# Editing a minibinder against general stress protein 26

The target is general stress protein 26 from Micromonospora, possibly a single domain of it: MSSDRPRSDDVRRRVTELVRAARTCVLTTFGLDGRLVGRPMLLQQAEFDGDLWFFAYADSTKVRQIRVNPEVNAAFPDHGNQAWVSLSGTAQEAYDPERARRLWSPPLWIWFPDGPATSGLTLLRVRVSSAVHWDAPGGSRLDLLDPARGKVPERPPRPARNREVRF

The starting design is an 84-residue minibinder: MSEEELDLMEDYDENMSLDEFDEHLDMLLEAMAEGNLRAMNIFFNYGDKAADDKELFERMKKAFYKYLEWRKKNLGEDPKDYLV

Structure prediction before any mutation:
């Protein structure tokens, strides 16, 4: 029996849209004391294919934490669409000079004065195992654009829908 | 910082003076210090726009390094642990 819920491809596309719109996320790691620790991080890569990429210094606290426990979460809001994404997975150092050059963007010169060849530079690859998004379509816009169900007269917005997809 | 101020700064003016550029950087970094994610995105957009202008980019680096020192002094944060 066909499911009434969006197909996995549709959820992947939505997550990709949300990831691409956000240049930053909060990356949460396990601290050495067992506590969860979060910090803002710049997301690299224009396309989301199940991996997140971050530049980092190899001797930074977060990289030391990941070496001990690679479980991480990356989370971000969508500023314009009242949506949120939570991506869980495992992180590993995956430095590769060719990938570093391809992922490089101009703002990174602020942190890495020698560019992709900066001493101590590494890449973190987060292999996302699951993604959850909360899409709270505004009643006005989505309701007006869905002739059967979304172009309804003004009324209170429906509760946010939660979708989980595994990678 | 108000959403109206952020709207104005988001429309990068390629003709702004160096003094205006510095003022925008200070305002954006102050908002970033308060946790404003939109200001953070706008700051990085300034980096994209200024990438080929050595004078502008050096000003961004100088302002950002002062901000990193402020974070280190006030929050105890290692600069290598912020955003990268």

All structures and outcomes here are computed, and none has been confirmed by experiment. Residues belong to the binder unless marked as the target's.

On binder helix 3, F44 lies among target R23, L42, P107 and W111, while D48 forms a salt bridge with target R23. On helix 4, F57, K61 and F64 gather around target I110. The tail loop, K80 to V84, touches target Y57, T61 and W111 and pairs its backbone with that of target P40 and L42. Each mutant is made from, and compared with, the best design so far, called the incumbent.

1. The first mutant combines N41L, F64L and V84Y. N41 on helix 3 grazes target R23, F64 rests on target I110 and W111, and V84 meets target Y57, W111 and F112. The model suggests that these edits lower affinity, so the starting design stays. Y84 reaches target L42, F55 and L108, L64 keeps the same partners, and L41 makes no lasting contact. A wider footprint at one position evidently does not guarantee a better design.

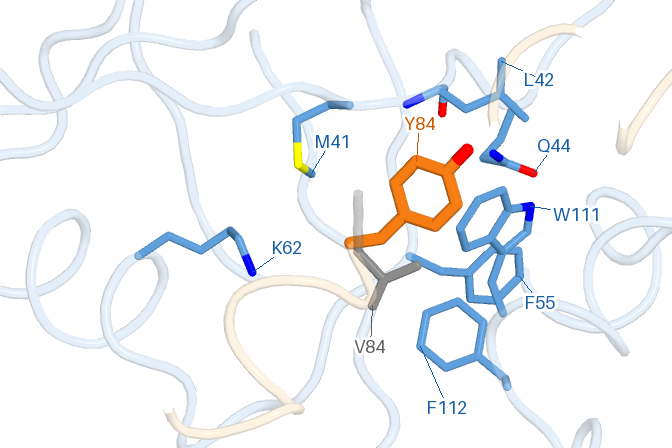
V84Y near target F55, W111 and F112, with the old side chain gray, the new one orange and target residues blue. These views use one predicted model apiece and draw its polar contacts as dashes; some don't hold up in repeat predictions, and the text doesn't count them.

2. Next come L37F, D48E and A51I, all on helix 3. L37 touches target P77, D48 target R23 and P107, and A51 target P106. Our calculations indicate that the set disfavors complex formation, and it is dropped. F37 spreads onto target C25, V26 and P40, but positions 44 and 48 both lose target P107. The added bulk may change how the helix sits.

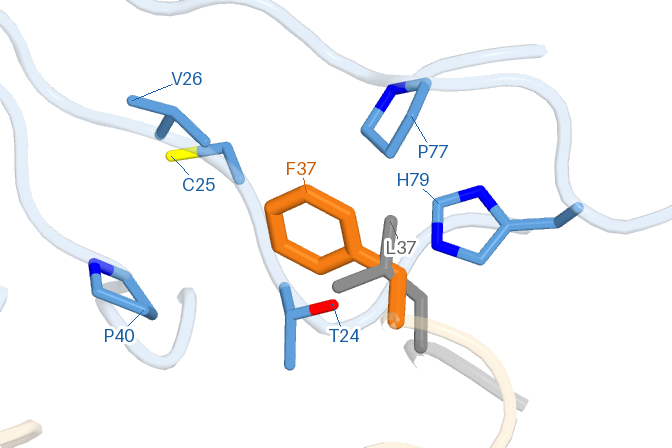
L37F beside target C25, V26, P40 and P77.

3. D48E alone lengthens the acid that pairs with target R23 and touches target P107. Honestly, this mutant looks like an improvement in the prediction, and it becomes the incumbent. E48 keeps both contacts, while L37 gains target P40 and a backbone hydrogen bond to target T24. The extra methylene may let the helix settle without breaking the salt bridge. The previous setback therefore probably involves L37F, A51I or both.

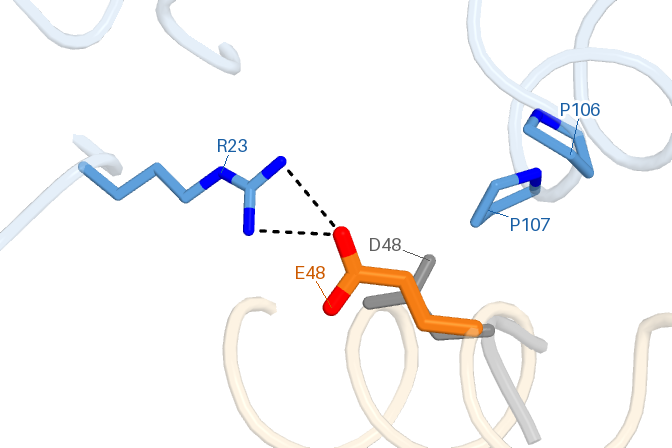
D48E with target R23, P106 and P107.

4. This mutant carries L37F, F43Y and L83V. L37 now nestles among target T24, C25, V26, P40 and P77. F43 on helix 3 meets target I110 and W111, and L83 meets target Y57 and W111. With these edits, predicted affinity falls, and the incumbent stays. F37 retains only target T24 and P40, Y43 disengages, and V83 adds target F112. A poorer fit along helix 3 is a plausible cause.

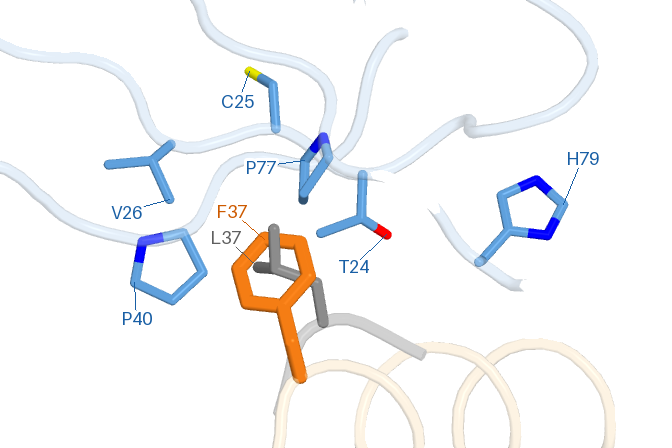
L37F among target T24, C25, V26, P40 and P77.

5. The edits are N41D, Y65R and D81E. N41 grazes target R23, Y65 on helix 4 hydrogen-bonds to the backbone of target I110 and W111, and D81 hydrogen-bonds to target T61. The model suggests that affinity ends up higher, so all three are carried forward. In a shifted pose, D41 forms a salt bridge with target R23, E81 forms one with target K62, and R65 bonds to the backbone of target W109 and I110. Better charge pairing may contribute, though no edit is isolated.

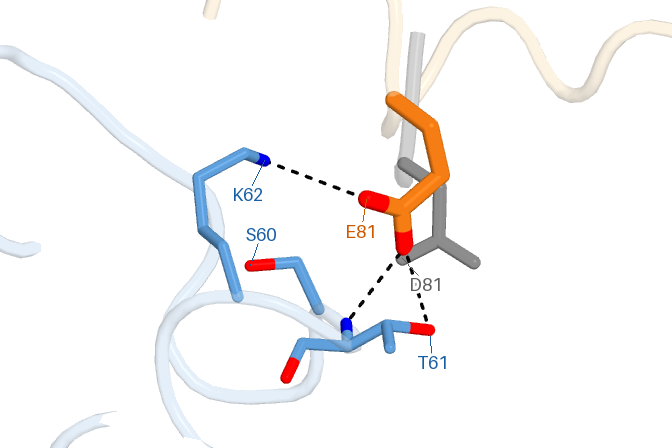
D81E with target S60, T61 and K62.

6. M60Y, K61V and F64M change helix 4. All three old residues touch target I110, with K61 also on target W109 and F64 on target W111. Our calculations indicate that the trio favors complex formation, making this the incumbent. Each new side chain still meets target I110, F44 gains target W111, and V84 loses target Y57. Together the edits may fit this hydrophobic patch more snugly.

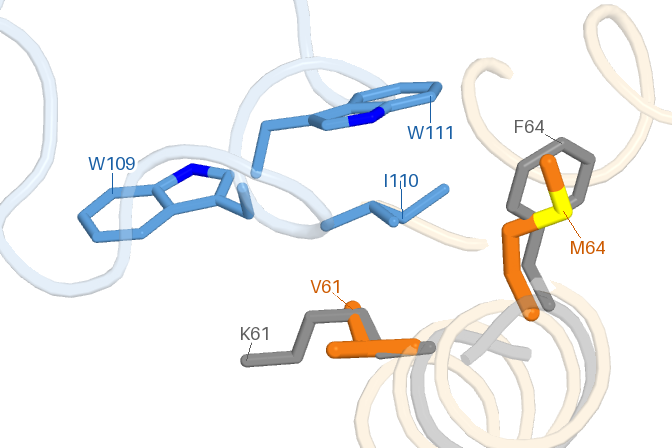
F64M and K61V against target W109, I110 and W111.

7. L83F enlarges a tail residue lying against target P40, L42 and W111. Honestly, the modelled mutant looks like a step backward, so leucine stays. F83 preserves those contacts and the backbone pairing, and adds target T24. The contacts do not explain the loss.

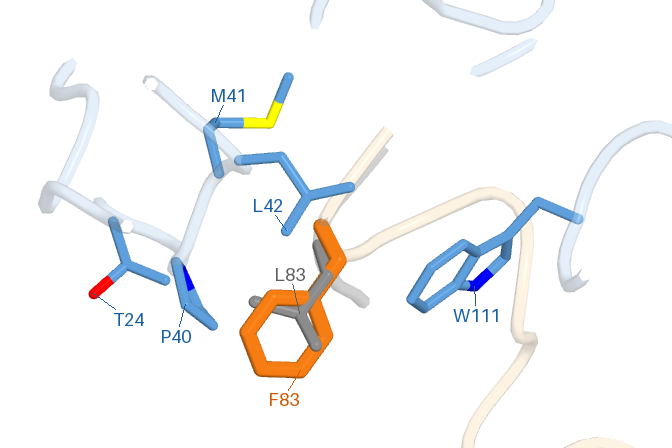
L83F amid target T24, P40, L42 and W111.

8. D41N, E48I and V61M come together. Both acids pair with target R23, and V61 touches target I110. With these edits, predicted affinity falls sharply, and none is kept. Both salt bridges vanish, M61 moves to target W109, and R65 lets go of target I110. Stripping the target arginine of its charged partners is a likely cost, although V61M may share the blame.

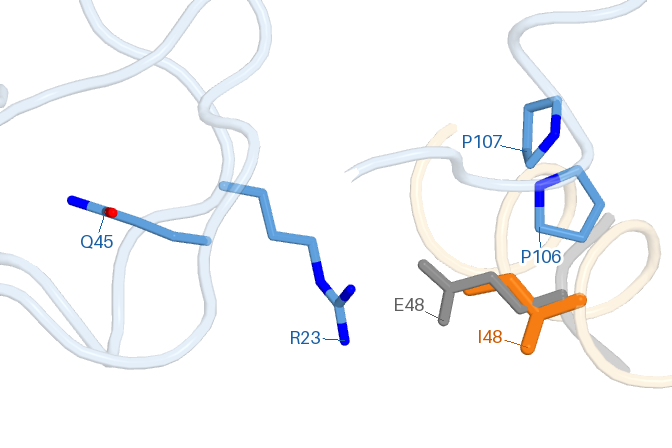
E48I near target R23, P106 and P107.

9. This mutant has F43L, F44G and V61I. F43 now only brushes target I110, V61 rests on it, and F44 sits among target R23, L42, P107 and W111. The model suggests that affinity is lower than before, so the incumbent holds. The pose moves, L43 meets target I110, I61 meets target W109 and P113, and E48 loses its salt bridge. Glycine probably leaves a hollow and may loosen the helix.

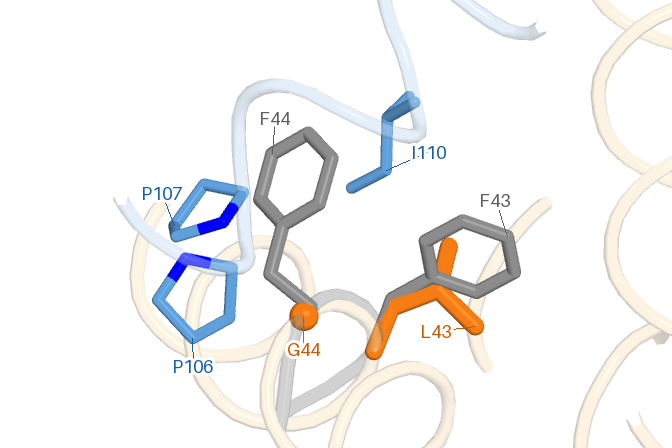
F44G and F43L near target P106, P107 and I110, with the old binder laid onto the new pose.

10. The edits are D41W, N45Q and E81S. D41 pairs with target R23, N45 on helix 3 skims that arginine, and E81 engages target S60, T61 and K62. Our calculations indicate that the set strongly disfavors complex formation, and it is discarded. The binder cannot be placed reliably, so its new contacts are unknown. Removing acids that face positive target residues is one possible cause.

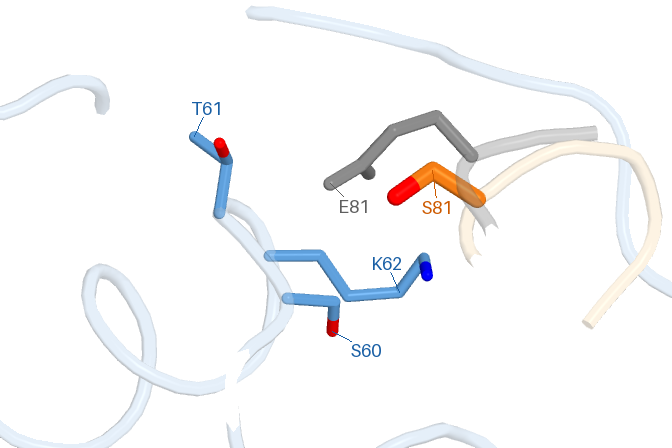
E81S with target S60, T61 and K62.

11. F43V shrinks a residue that makes only glancing contact with target I110. Honestly, the prediction makes this look like a step backward, and F43 stays. V43 has no persistent contact, and M64 loses target W111. The ring may support neighboring interface residues, or branched valine may suit the helix poorly.

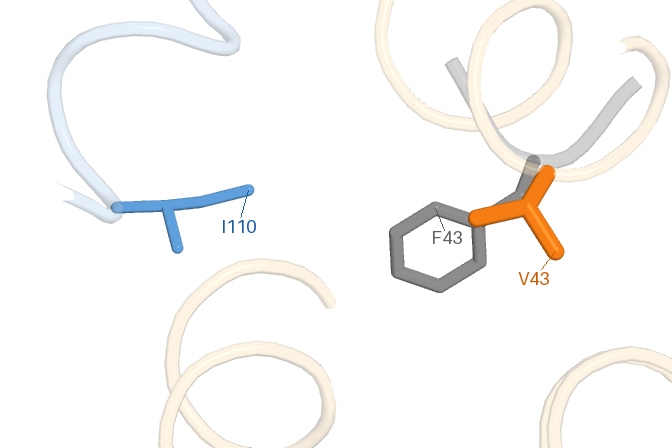
F43V beside target I110.

12. Next are E30A, K80R and E81D. E30 on helix 2 has no regular partner on the target, K80 forms a salt bridge with target D59, and E81 engages target S60, T61 and K62. With these edits, predicted affinity stays about where it was, and the incumbent is retained. R80 loses the salt bridge but still touches target Y57, while D81 keeps only target K62. The contacts do not show why these losses are tolerated.

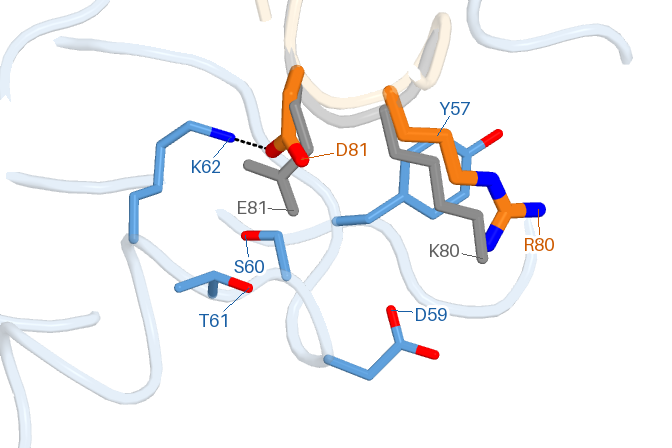
E81D and K80R with target Y57, D59, S60, T61 and K62.

13. E81D alone shortens the acid that reaches target S60, T61 and K62. The model suggests that it leaves affinity far lower, so E81 stays. D81 again keeps only its salt bridge, but now D41 loses its bridge to target R23 and F44 loses target W111. Glutamate's reach seems to matter in this setting. The previous mutant tolerates the same edit, so E30A, K80R or both may compensate.

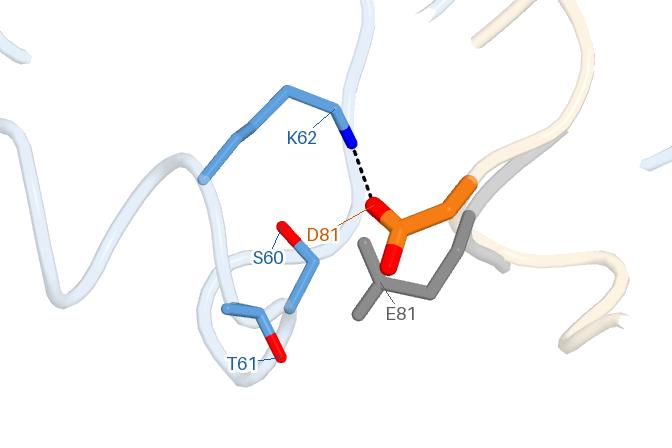
E81D with target S60, T61 and K62.

14. This mutant combines M40N, E48L and F57G. M40 on helix 3 grazes target T24, E48 meets target R23 and P107, and F57 covers target P106 and W109. Our calculations indicate that these edits heavily disfavor complex formation, and they are dropped. N40 and G57 disengage, target R23 loses both salt bridges, and F44 slips off target P107 and W111. Lost charge pairing and lost packing probably both contribute.

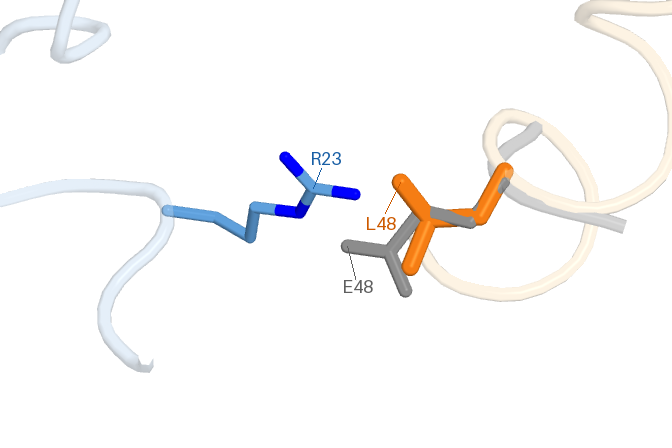
E48L near target R23, with the old binder laid onto the new pose.

15. Y67F removes a hydroxyl from a helix 4 residue with no stable target contact. Honestly, the computed result looks like a wash, and Y67 stays. F67 also remains off the interface, which probably explains the indifference.

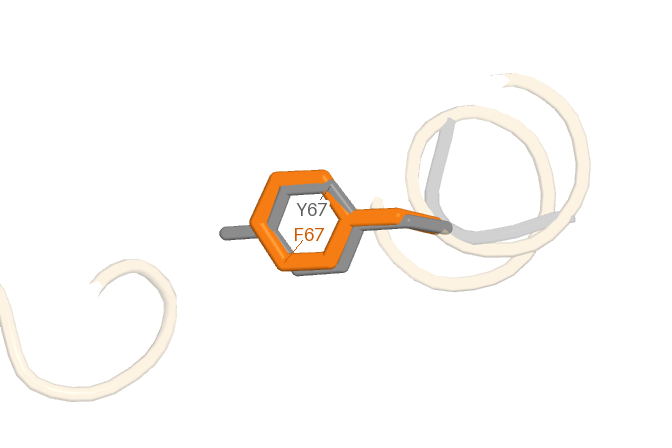
Y67F, with no target residue close enough to be drawn.

16. The edits are M64W, P79I and V84Y. M64 lies on target I110 and W111, the backbone of loop residue P79 hydrogen-bonds to target W111, and V84 touches target W111 and F112. With these edits, predicted affinity falls steeply, and the incumbent stands. No trustworthy pose emerges, so crowding around target W111 is only a guess at the cause.

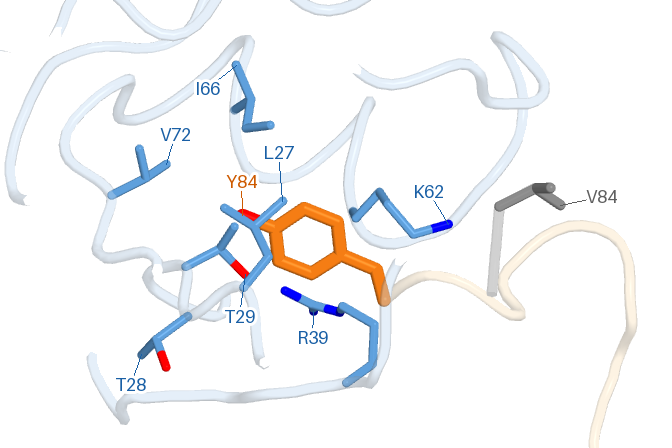
V84Y with target R39, K62, I66 and V72, the mutant laid onto the earlier design's pose.

The best design carries N41D, D48E, M60Y, K61V, F64M, Y65R and D81E. Its interface is confidently modelled, and it is predicted to bind far better than the starting design.

Its sequence is: MSEEELDLMEDYDENMSLDEFDEHLDMLLEAMAEGNLRAMDIFFNYGEKAADDKELFERYVKAMRKYLEWRKKNLGEDPKEYLV

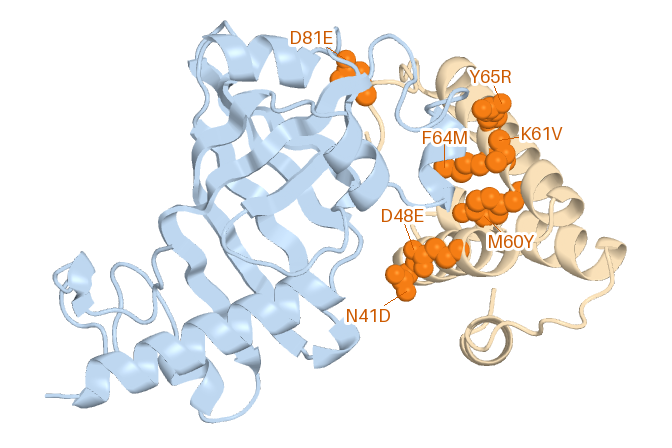
The whole final complex, with the target pale blue, the binder pale orange and side chains that differ from the start as orange spheres.

The predictions favor a binder that covers the target's hydrophobic stretch from P106 to F112 and offers acids to target R23 and K62. D41 and E48 serve the arginine, and E81 serves the lysine. Single edits support glutamate over aspartate at 48 and 81, although the effect at 81 depends on the accompanying edits.

For packing, the predictions favor aromatic F44 and F57, with Y60, V61 and M64 as a group around target I110 and R65 bonding to the nearby target backbone. In the tail, aliphatic L83 and V84 combine packing with backbone hydrogen bonds. Phenylalanine is preferred to valine at 43, despite its slight contact.

The predictions argue against phenylalanine at 83. On the less direct evidence of combined edits, they also discourage removing the acids at 41, 48 and 81, putting glycine at 44 or 57, and placing phenylalanine at 37, tryptophan at 64 or tyrosine at 84.